# An antibody Fv against a Nanoarchaeales DUF1801 protein

## The starting interface

The starting design was an antibody Fv that sat on a helix and the loop before it in a DUF1801 domain-containing protein from a Nanoarchaeales archaeon. All structures and outcomes here came from computation, not experiment.

Target sequence: MKHTKFENLDVKREYYKFPKKMQTKMLELREIIFEVANNNKNIGKISETLKWGEPTYQANQSKTGSPIKINYKQEMGTNFSMYVMSSTDLIETFKKNYPKTFYYTGTREVIINSNKKIPRKEIYHCIELALTYKFKETSKKKK

Starting design: VH: DVQLQQSGAELVRPGASVKLSCKASGYTFTEYIIHWVKQTPVHGLEWIGAIEILDNLNAYSQKFKGKATKTADKSSSTAYMELRSLTSEDSAVYYCTIEDRFIFQLRYWGQGTLVTVSS VL: DIVMTQSPKSMSMSVGERVTLSCKASENVGLDISWYQQKPEQSPKLLIYGASNRLTGVPDRFTGSGSATDFTLTLSSVQAEDLADYYCGQQKQTYATFGAGTKLELK

Predicted starting complex, target first:
């Protein structure tokens, strides 16, 4: 299996703790995140860390876009999830574009079934939308 | 079966450096994460850091950044830890230990290396 | 860092007695807790991993239990060879933190 080199031991260890089948699918999703970033100069380099024990991906230290998290827990059965920032309208946008491709819960969660091939074109677009998300200028109101 | 053989006891002066070794045998060296743990009567067991051998990935306790440096030699299946600028606070038994890849807990322990820092 | 608090600090026992050791984590560690035995002049030896799983070769008188923040190690009938220091440790992530230990001694 071919994947982008890890530079953070905590993240590598966390991926290898997932069950083998989930690990394979979650690593595939991870590769798509790096592929999106490599193909879009507006995203730049991806920071890969653990936040609250979950692999987290954030664009180029400039803090543009929404962070993306990937996680699995045993109670999720055969599903794993991609999370986006709750303060965005990204889940609504994903639902409008891909109403039947994924399951969604709340304002953060895209649910992916590990027994199916990852819908590569659809998830690529969702990732790109997340990593290029433009927040409103709320900092002007606070100042 | 996995075994860890650590280097022998060290008697050193303050300000010096020491390089400890931990030779693994019995299975594929690159499939493991090697951890280093300090033990003293005062502080008990303290985690120093870990190294993932294949990709040379390091993690360090904040307390031991700048104090400890970990390396590995794949060809000899040996992990190393160098302690620098030694003080009496560095006198301890130092263990290498292997995190098992299936249970993700510290399963195999070396016999320990006593480091004594004295004037 | 996650702090592991063990109690009691020490206890004196007779062979055959039931012993319960306590370990508390300052944060939820799920089941990522191990128990170690250390005899004088020896390195730690893993007994229990994942809160309750005995490593092969560990006598079934050793039982680990608990989850989240509260964990116990129970010896149903202490034997002479069980006299040692016992440590709990967590590894929710790469770093490990250990309790201060419980010393078991013969009365």
């Amino acid at each position: 299996m071919k994947h982008t080199k890890f530079e953070n031991l905590d993240v590598k260890r966390e991926y290898y703790k997932f069950p083998k089948k989930m690990q394979t699918k979650m690593l595939e999703l991870r590769e798509i995140i790096f592929e999106v970033a490599n193909n879009n100069k507006n995203i730049g380099k991806i920071s890969e860390t653990l936040k609250w024990g979950e692999p987290t991906y954030q664009a180029n230290q400039s803090k543009t876009g929404s962070p993306i998290k990937i996680n699995y827990k045993q109670e999720m059965g055969t599903n794993f999830s991609m999370y986006v920032m709750s303060s965005t309208d990204l889940i609504e946008t994903f639902k409008k574009n891909y109403p039947k491709t994924f399951y969604y819960t709340g304002t953060r969660e895209v649910i992916i079934n590990s027994n199916k091939k990852i819908p590569r074109k659809e998830i690529y677009h969702c990732i790109e939308l997340a990593l290029t998300y433009k927040f409103k200028e709320t900092s002007k109101k606070k100042k | 079966d996995v075994q860890l053989q650590q280097s022998g006891a060290e008697l050193v002066r303050p300000g010096a450096s020491v390089k400890l070794s931990c030779k693994a045998s019995g299975y594929t060296f690159t499939e493991y994460i090697i951890h280093w743990v300090k033990q003293t009567p005062v502080h008990g067991l303290e985690w120093i850091g870990a190294i993932e051998i294949l990709d040379n990935l390091n993690a360090y306790s904040q307390k031991f950044k700048g104090k400890a440096t970990k390396t590995a030699d794949k060809s000899s299946s040996t992990a190393y830890m160098e302690l620098r600028s030694l003080t009496s606070e560095d006198s301890a038994v130092y263990y290498c230990t292997i995190e098992d890849r299936f249970i993700f807990q510290l399963r195999y322990w070396g016999q320990g290396t006593l480091v004594t820092v004295s004037s | 860092d996650i702090v592991m608090t063990q109690s009691p600090k020490s206890m004196s026992m007779s062979v055959g007695e039931r012993v319960t050791l306590s370990c508390k984590a300052s944060e939820n560690v799920g089941l990522d807790i191990s128990w170690y035995q250390q005899k004088p002049e020896q390195s730690p030896k893993l007994l229990i991993y994942g809160a309750s799983n005995r490593l092969t070769g560990v006598p079934d008188r050793f039982t680990g239990s608990g989850s989240a923040t509260d964990f116990t190690l129970t010896l149903s009938s202490v034997q002479a060879e069980d006299l040692a220091d016992y440590y709990c440790g967590q590894q929710k992530q790469t770093y490990a933190t250990f309790g201060a230990g419980t010393k078991l001694e013969l009365k």

Binder residues carry HC (heavy chain) or LC (light chain), and unprefixed residues belong to the target. Numbering runs sequentially along each chain.

Acidic side chains met the helix's positive charges: HC E52 and HC D55 formed salt bridges with K12, HC E99 with R13, and LC D32 with K17. HC I33, HC L57 and LC T94 surrounded L9, and LC T94 also hydrogen-bonded to D10. HC F104 lay against Y16 and K17, and LC Q93 against L50. The backbones of HC F104, LC Q91 and LC Q93 hydrogen-bonded to R13.

Each variant was built on the reference, the best design up to that point, and compared with it.

## HC CDR2 and its neighboring loops

HC I33Q + HC L57K + LC Q93L made the modelled interaction much weaker, leaving no reliable pose. HC I33 had packed against L9 and R13, and HC L57 against F6, E7, L9 and K12. Polar replacements probably suited L9 poorly, and the lysine may have repelled K12.

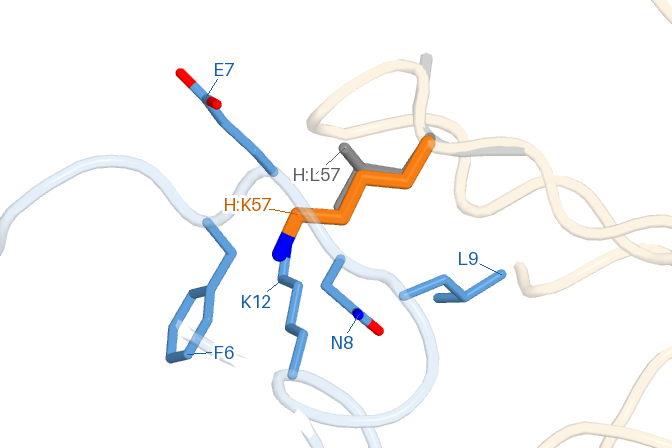
HC L57K laid onto the reference pose near F6, E7, N8, L9 and K12, with the old side chain gray, the new one orange and target residues blue. Each close-up shows one of several predicted models, with close polar atoms joined by dashes; the text goes by what most predictions agree on, which may be fewer bonds.

HC A50V + HC N58I + HC F104D was far inferior by the score, and the binder could not be placed with confidence. HC A50 had only grazed L9, and HC N58 had no lasting contact. Losing the HC F104 ring against Y16 and K17 was a plausible cause, though no swap was isolated.

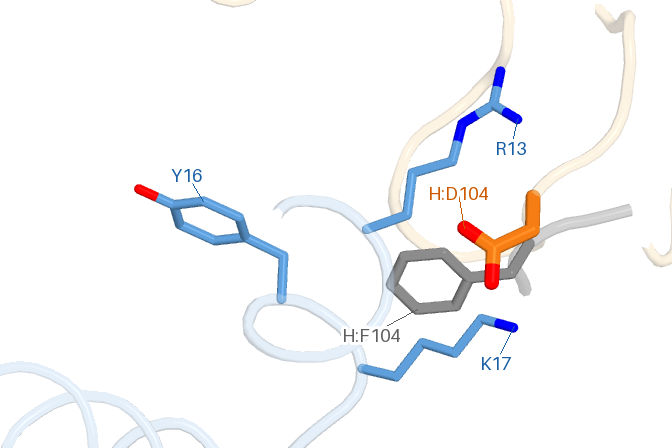
HC F104D with R13, Y16 and K17.

With HC D55I + HC A59I + LC T94E, the modelled interaction weakened sharply and the pose became uncertain. Isoleucine could not replace the salt bridge from HC D55 to K12, and it added bulk where HC A59 had brushed L9. Glutamate at LC 94 likely put like charges together, where threonine had hydrogen-bonded to D10.

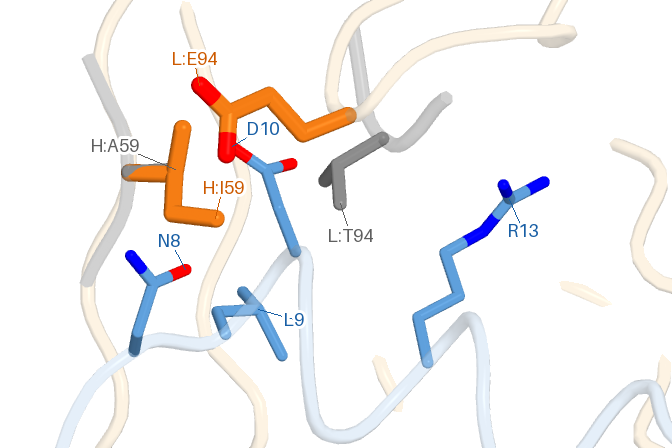
LC T94E and HC A59I laid onto the reference pose near N8, L9, D10 and R13.

HC E52F + HC D55N + HC F104G + LC K92R also scored far below the reference, without a dependable pose. The swaps removed the acids paired with K12 and the ring on Y16, and either loss may have sufficed. LC K92 had been only a marginal contact.

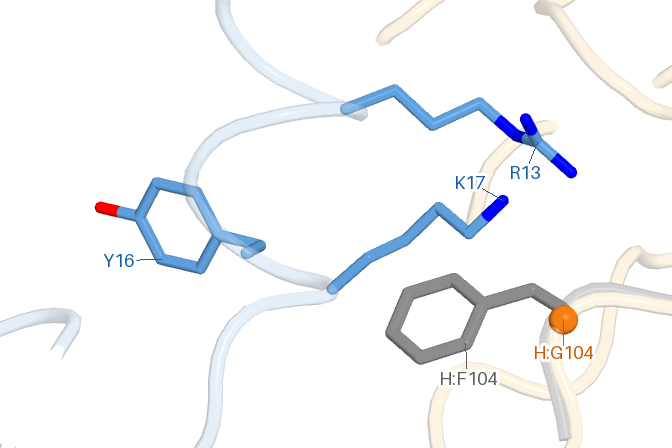
HC F104G laid onto the reference pose near R13, Y16 and K17.

HC E52D + HC D55P + HC L57I + HC N58D gave a much weaker modelled interaction. HC D52 kept the salt bridge to K12 but no longer packed against it, and HC I57 held F6, E7 and L9 while losing K12. HC P55 gave up its salt bridge and its packing on K5, and HC D58 found no steady partner. The looser hold on K12 was a likely contributor.

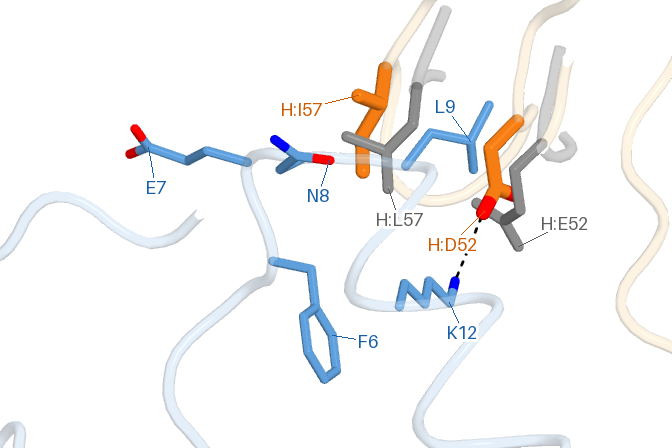
HC L57I and HC E52D with F6, E7, N8, L9 and K12.

For HC I33D + HC L57W + LC Q93Y, the score was far inferior and no trustworthy pose emerged. Aspartate replaced a hydrophobic contact with L9, and tryptophan may have been too large for the space beside F6. The effect of tyrosine near L50 could not be separated from theirs.

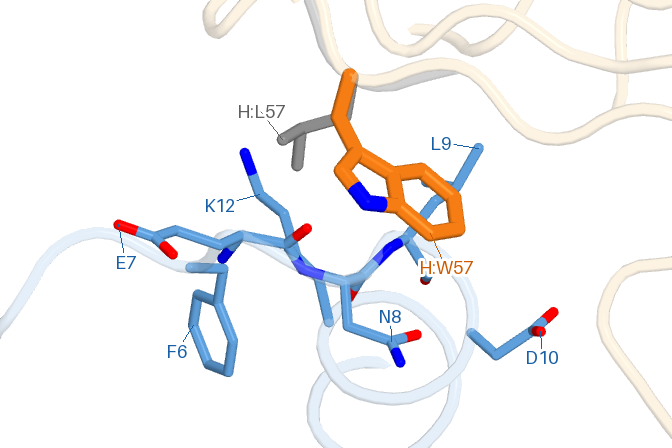
HC L57W laid onto the reference pose near F6, E7, N8, L9, D10 and K12.

## HC CDR3 and the face of the helix

HC L57A + HC E99L + LC K92L greatly weakened the modelled interaction and left the binder's placement unresolved. Alanine offered less surface to F6 and L9, while leucine at HC 99 could not balance the charge of R13. Both were plausible costs.

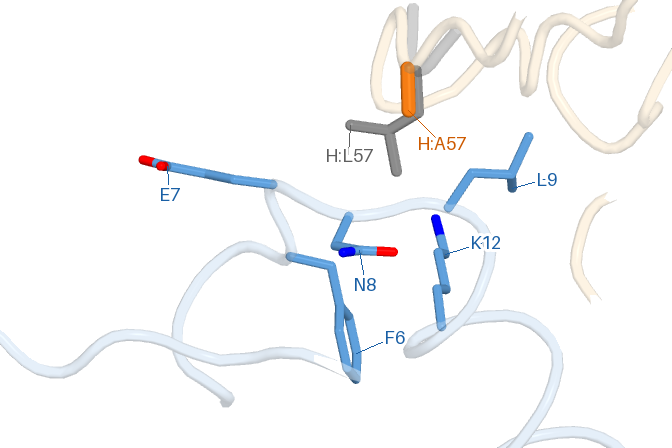
HC L57A laid onto the reference pose near F6, E7, N8, L9 and K12.

HC E99G + HC F104M + LC T94I came out far inferior by the score. HC G99 lost the salt bridge to R13. HC M104 packed against R13 and K17 but lost Y16 and its backbone hydrogen bond, and LC I94 touched L9, D10 and R13 without hydrogen-bonding to D10. HC I33 also slipped off R13, and LC Q93 off L50. Nonpolar packing apparently could not replace the polar pairings.

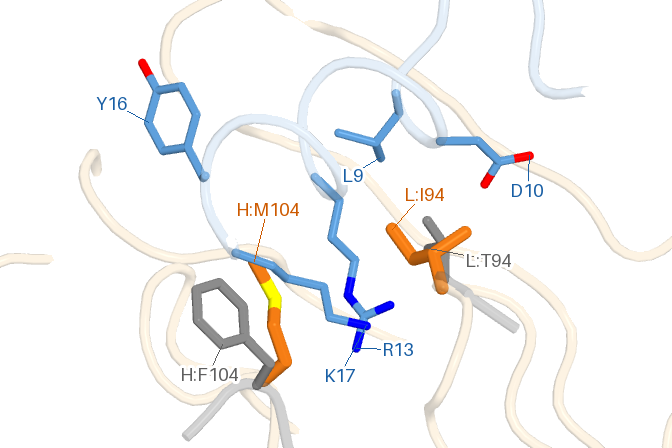
LC T94I and HC F104M with L9, D10, R13, Y16 and K17.

After HC N58L + HC F104Y + LC K92I, the modelled interaction was weaker. HC Y104 kept the phenylalanine's contacts and added a hydrogen bond to the backbone of Y16. LC I92 gained backbone hydrogen bonds to R13 and K17, while HC L58 made no steady contact. These contacts did not explain the decline, and the starting design remained the reference.

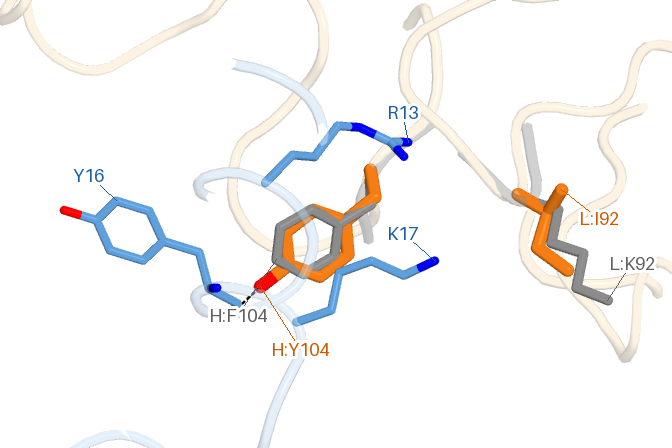
HC F104Y and LC K92I with R13, Y16 and K17.

## The rim and the surroundings of L9

HC L54D + HC D55E + LC Q93Y made the modelled interaction stronger and became the reference. HC D54 brushed K12, where leucine had made no steady contact. HC E55 kept the packing on K5 and the salt bridge to K12, and LC Y93 kept the contacts with R13 and L50. Extra negative charge near K12 or a broader surface against L50 may have helped, but the contacts changed little. LC Q93Y had also appeared in a far inferior variant, so its value was uncertain.

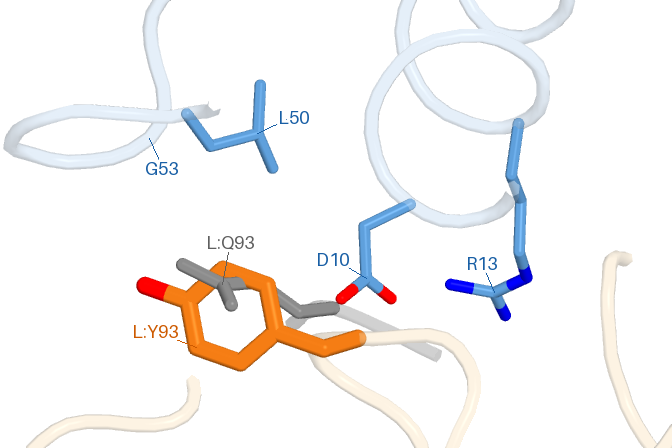
LC Q93Y with D10, R13, L50 and G53.

Against this reference, HC A50G + HC E55P + HC A59Y + LC T94E was far inferior by the score and had no convincing pose. As in earlier variants, proline removed an acid from K12 and glutamate was placed beside D10. Both alanines had lightly touched L9, and tyrosine may have crowded it.

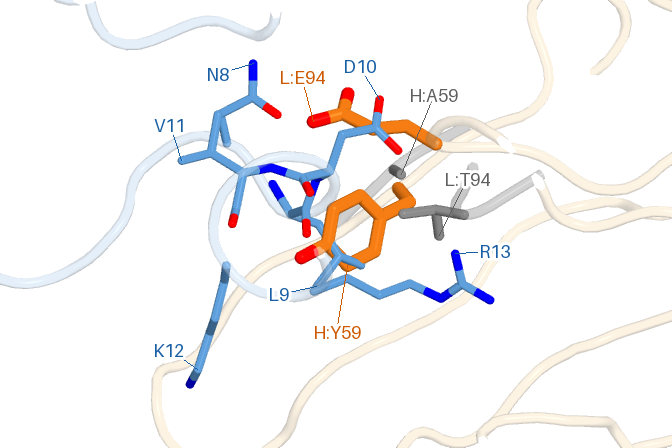
LC T94E and HC A59Y laid onto the reference pose near N8, L9, D10, V11, K12 and R13.

The modelled interaction became much weaker with HC E31F + HC L57V + LC Q91N. HC F31, like the glutamate before it, had no steady partner, and HC V57 retained only L9. LC N91 kept its backbone hydrogen bond to R13, but LC Y93 lost L50. A like-charge approach between HC R101 and K20 disappeared, evidently without offsetting the lost packing.

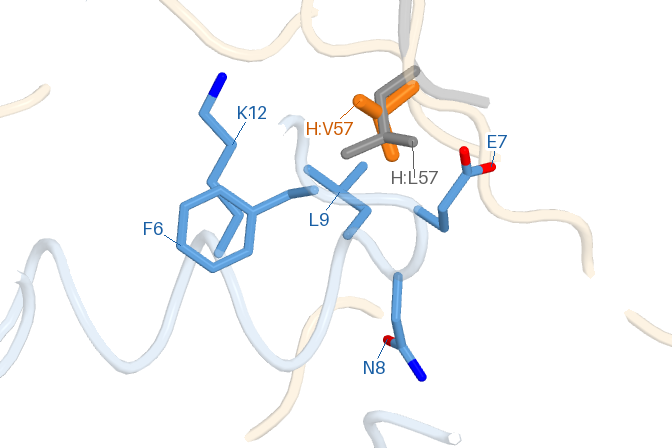
HC L57V with F6, E7, N8, L9 and K12.

HC E31F + HC N56E + HC L57V + LC Y95Q was superior by the score and became the reference. This time HC F31 packed against K12 and Y16, and HC V57 held F6, E7 and L9, losing only K12. LC Y93 additionally reached G53, and HC R101 again moved clear of K20. Neither HC 56 nor LC 95 made steady contact before or after.

The preceding variant shared HC E31F + HC L57V, so the difference lay in keeping LC Q91, adding HC N56E + LC Y95Q, or both. These presumably acted indirectly, by changing how the loops sat.

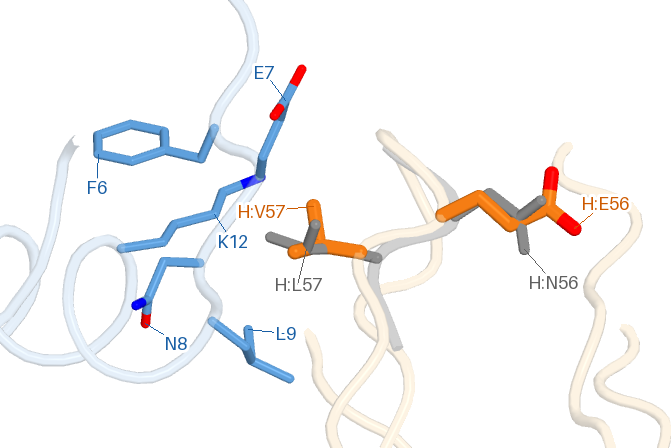
HC L57V and HC N56E with F6, E7, N8, L9 and K12.

HC E52L + HC A59L + HC E99L left the modelled interaction far weaker, with no credible pose, and was not kept. Leucines replaced acids paired with K12 and R13, probably leaving those charges poorly compensated. The leucine at HC 59 added bulk where alanine now packed against L9.

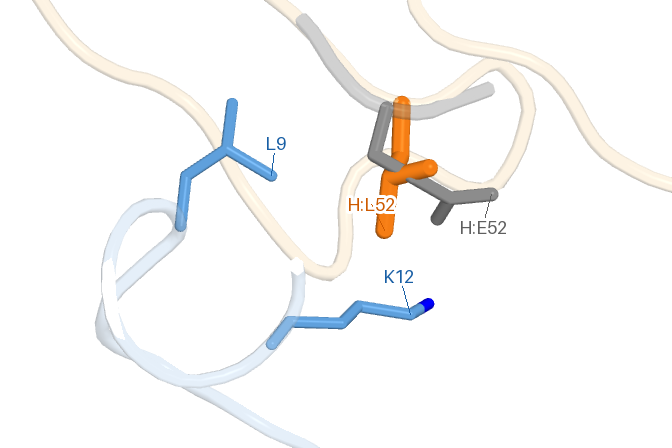
HC E52L laid onto the reference pose near L9 and K12.

## The whole complex

The best design carried HC E31F + HC L54D + HC D55E + HC N56E + HC L57V + LC Q93Y + LC Y95Q. It was superior to the start by the score, and its interface was predicted with confidence.

Final design: VH: DVQLQQSGAELVRPGASVKLSCKASGYTFTFYIIHWVKQTPVHGLEWIGAIEIDEEVNAYSQKFKGKATKTADKSSSTAYMELRSLTSEDSAVYYCTIEDRFIFQLRYWGQGTLVTVSS VL: DIVMTQSPKSMSMSVGERVTLSCKASENVGLDISWYQQKPEQSPKLLIYGASNRLTGVPDRFTGSGSATDFTLTLSSVQAEDLADYYCGQQKYTQATFGAGTKLELK

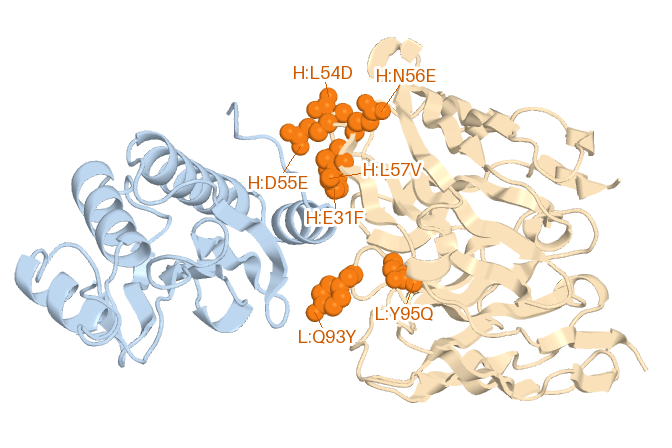
The final complex, with the target pale blue, the binder pale orange and side chains that differ from the start as orange spheres.

## What this target wants from a binder

Because swaps always came in groups, these preferences are inferences. The predictions favored acids facing the helix's positive charges: glutamate at HC 52 and HC 99, and glutamate or aspartate at HC 55. Around L9 they favored modest side chains, with isoleucine at HC 33, leucine or valine at HC 57, and alanine at HC 50 and HC 59. Threonine at LC 94 suited both L9 and D10.

Aromatic rings at HC 104 and HC 31 covered Y16, and one at LC 93 covered L50 and G53, though the latter two appeared in inferior variants as well. The best design also kept LC Q91 and the backbone hydrogen bonds to R13.

The predictions disfavored removing the acids paired with K12 or R13, placing an acid beside D10, crowding L9 with bulky or charged replacements, and giving up the phenylalanine at HC 104.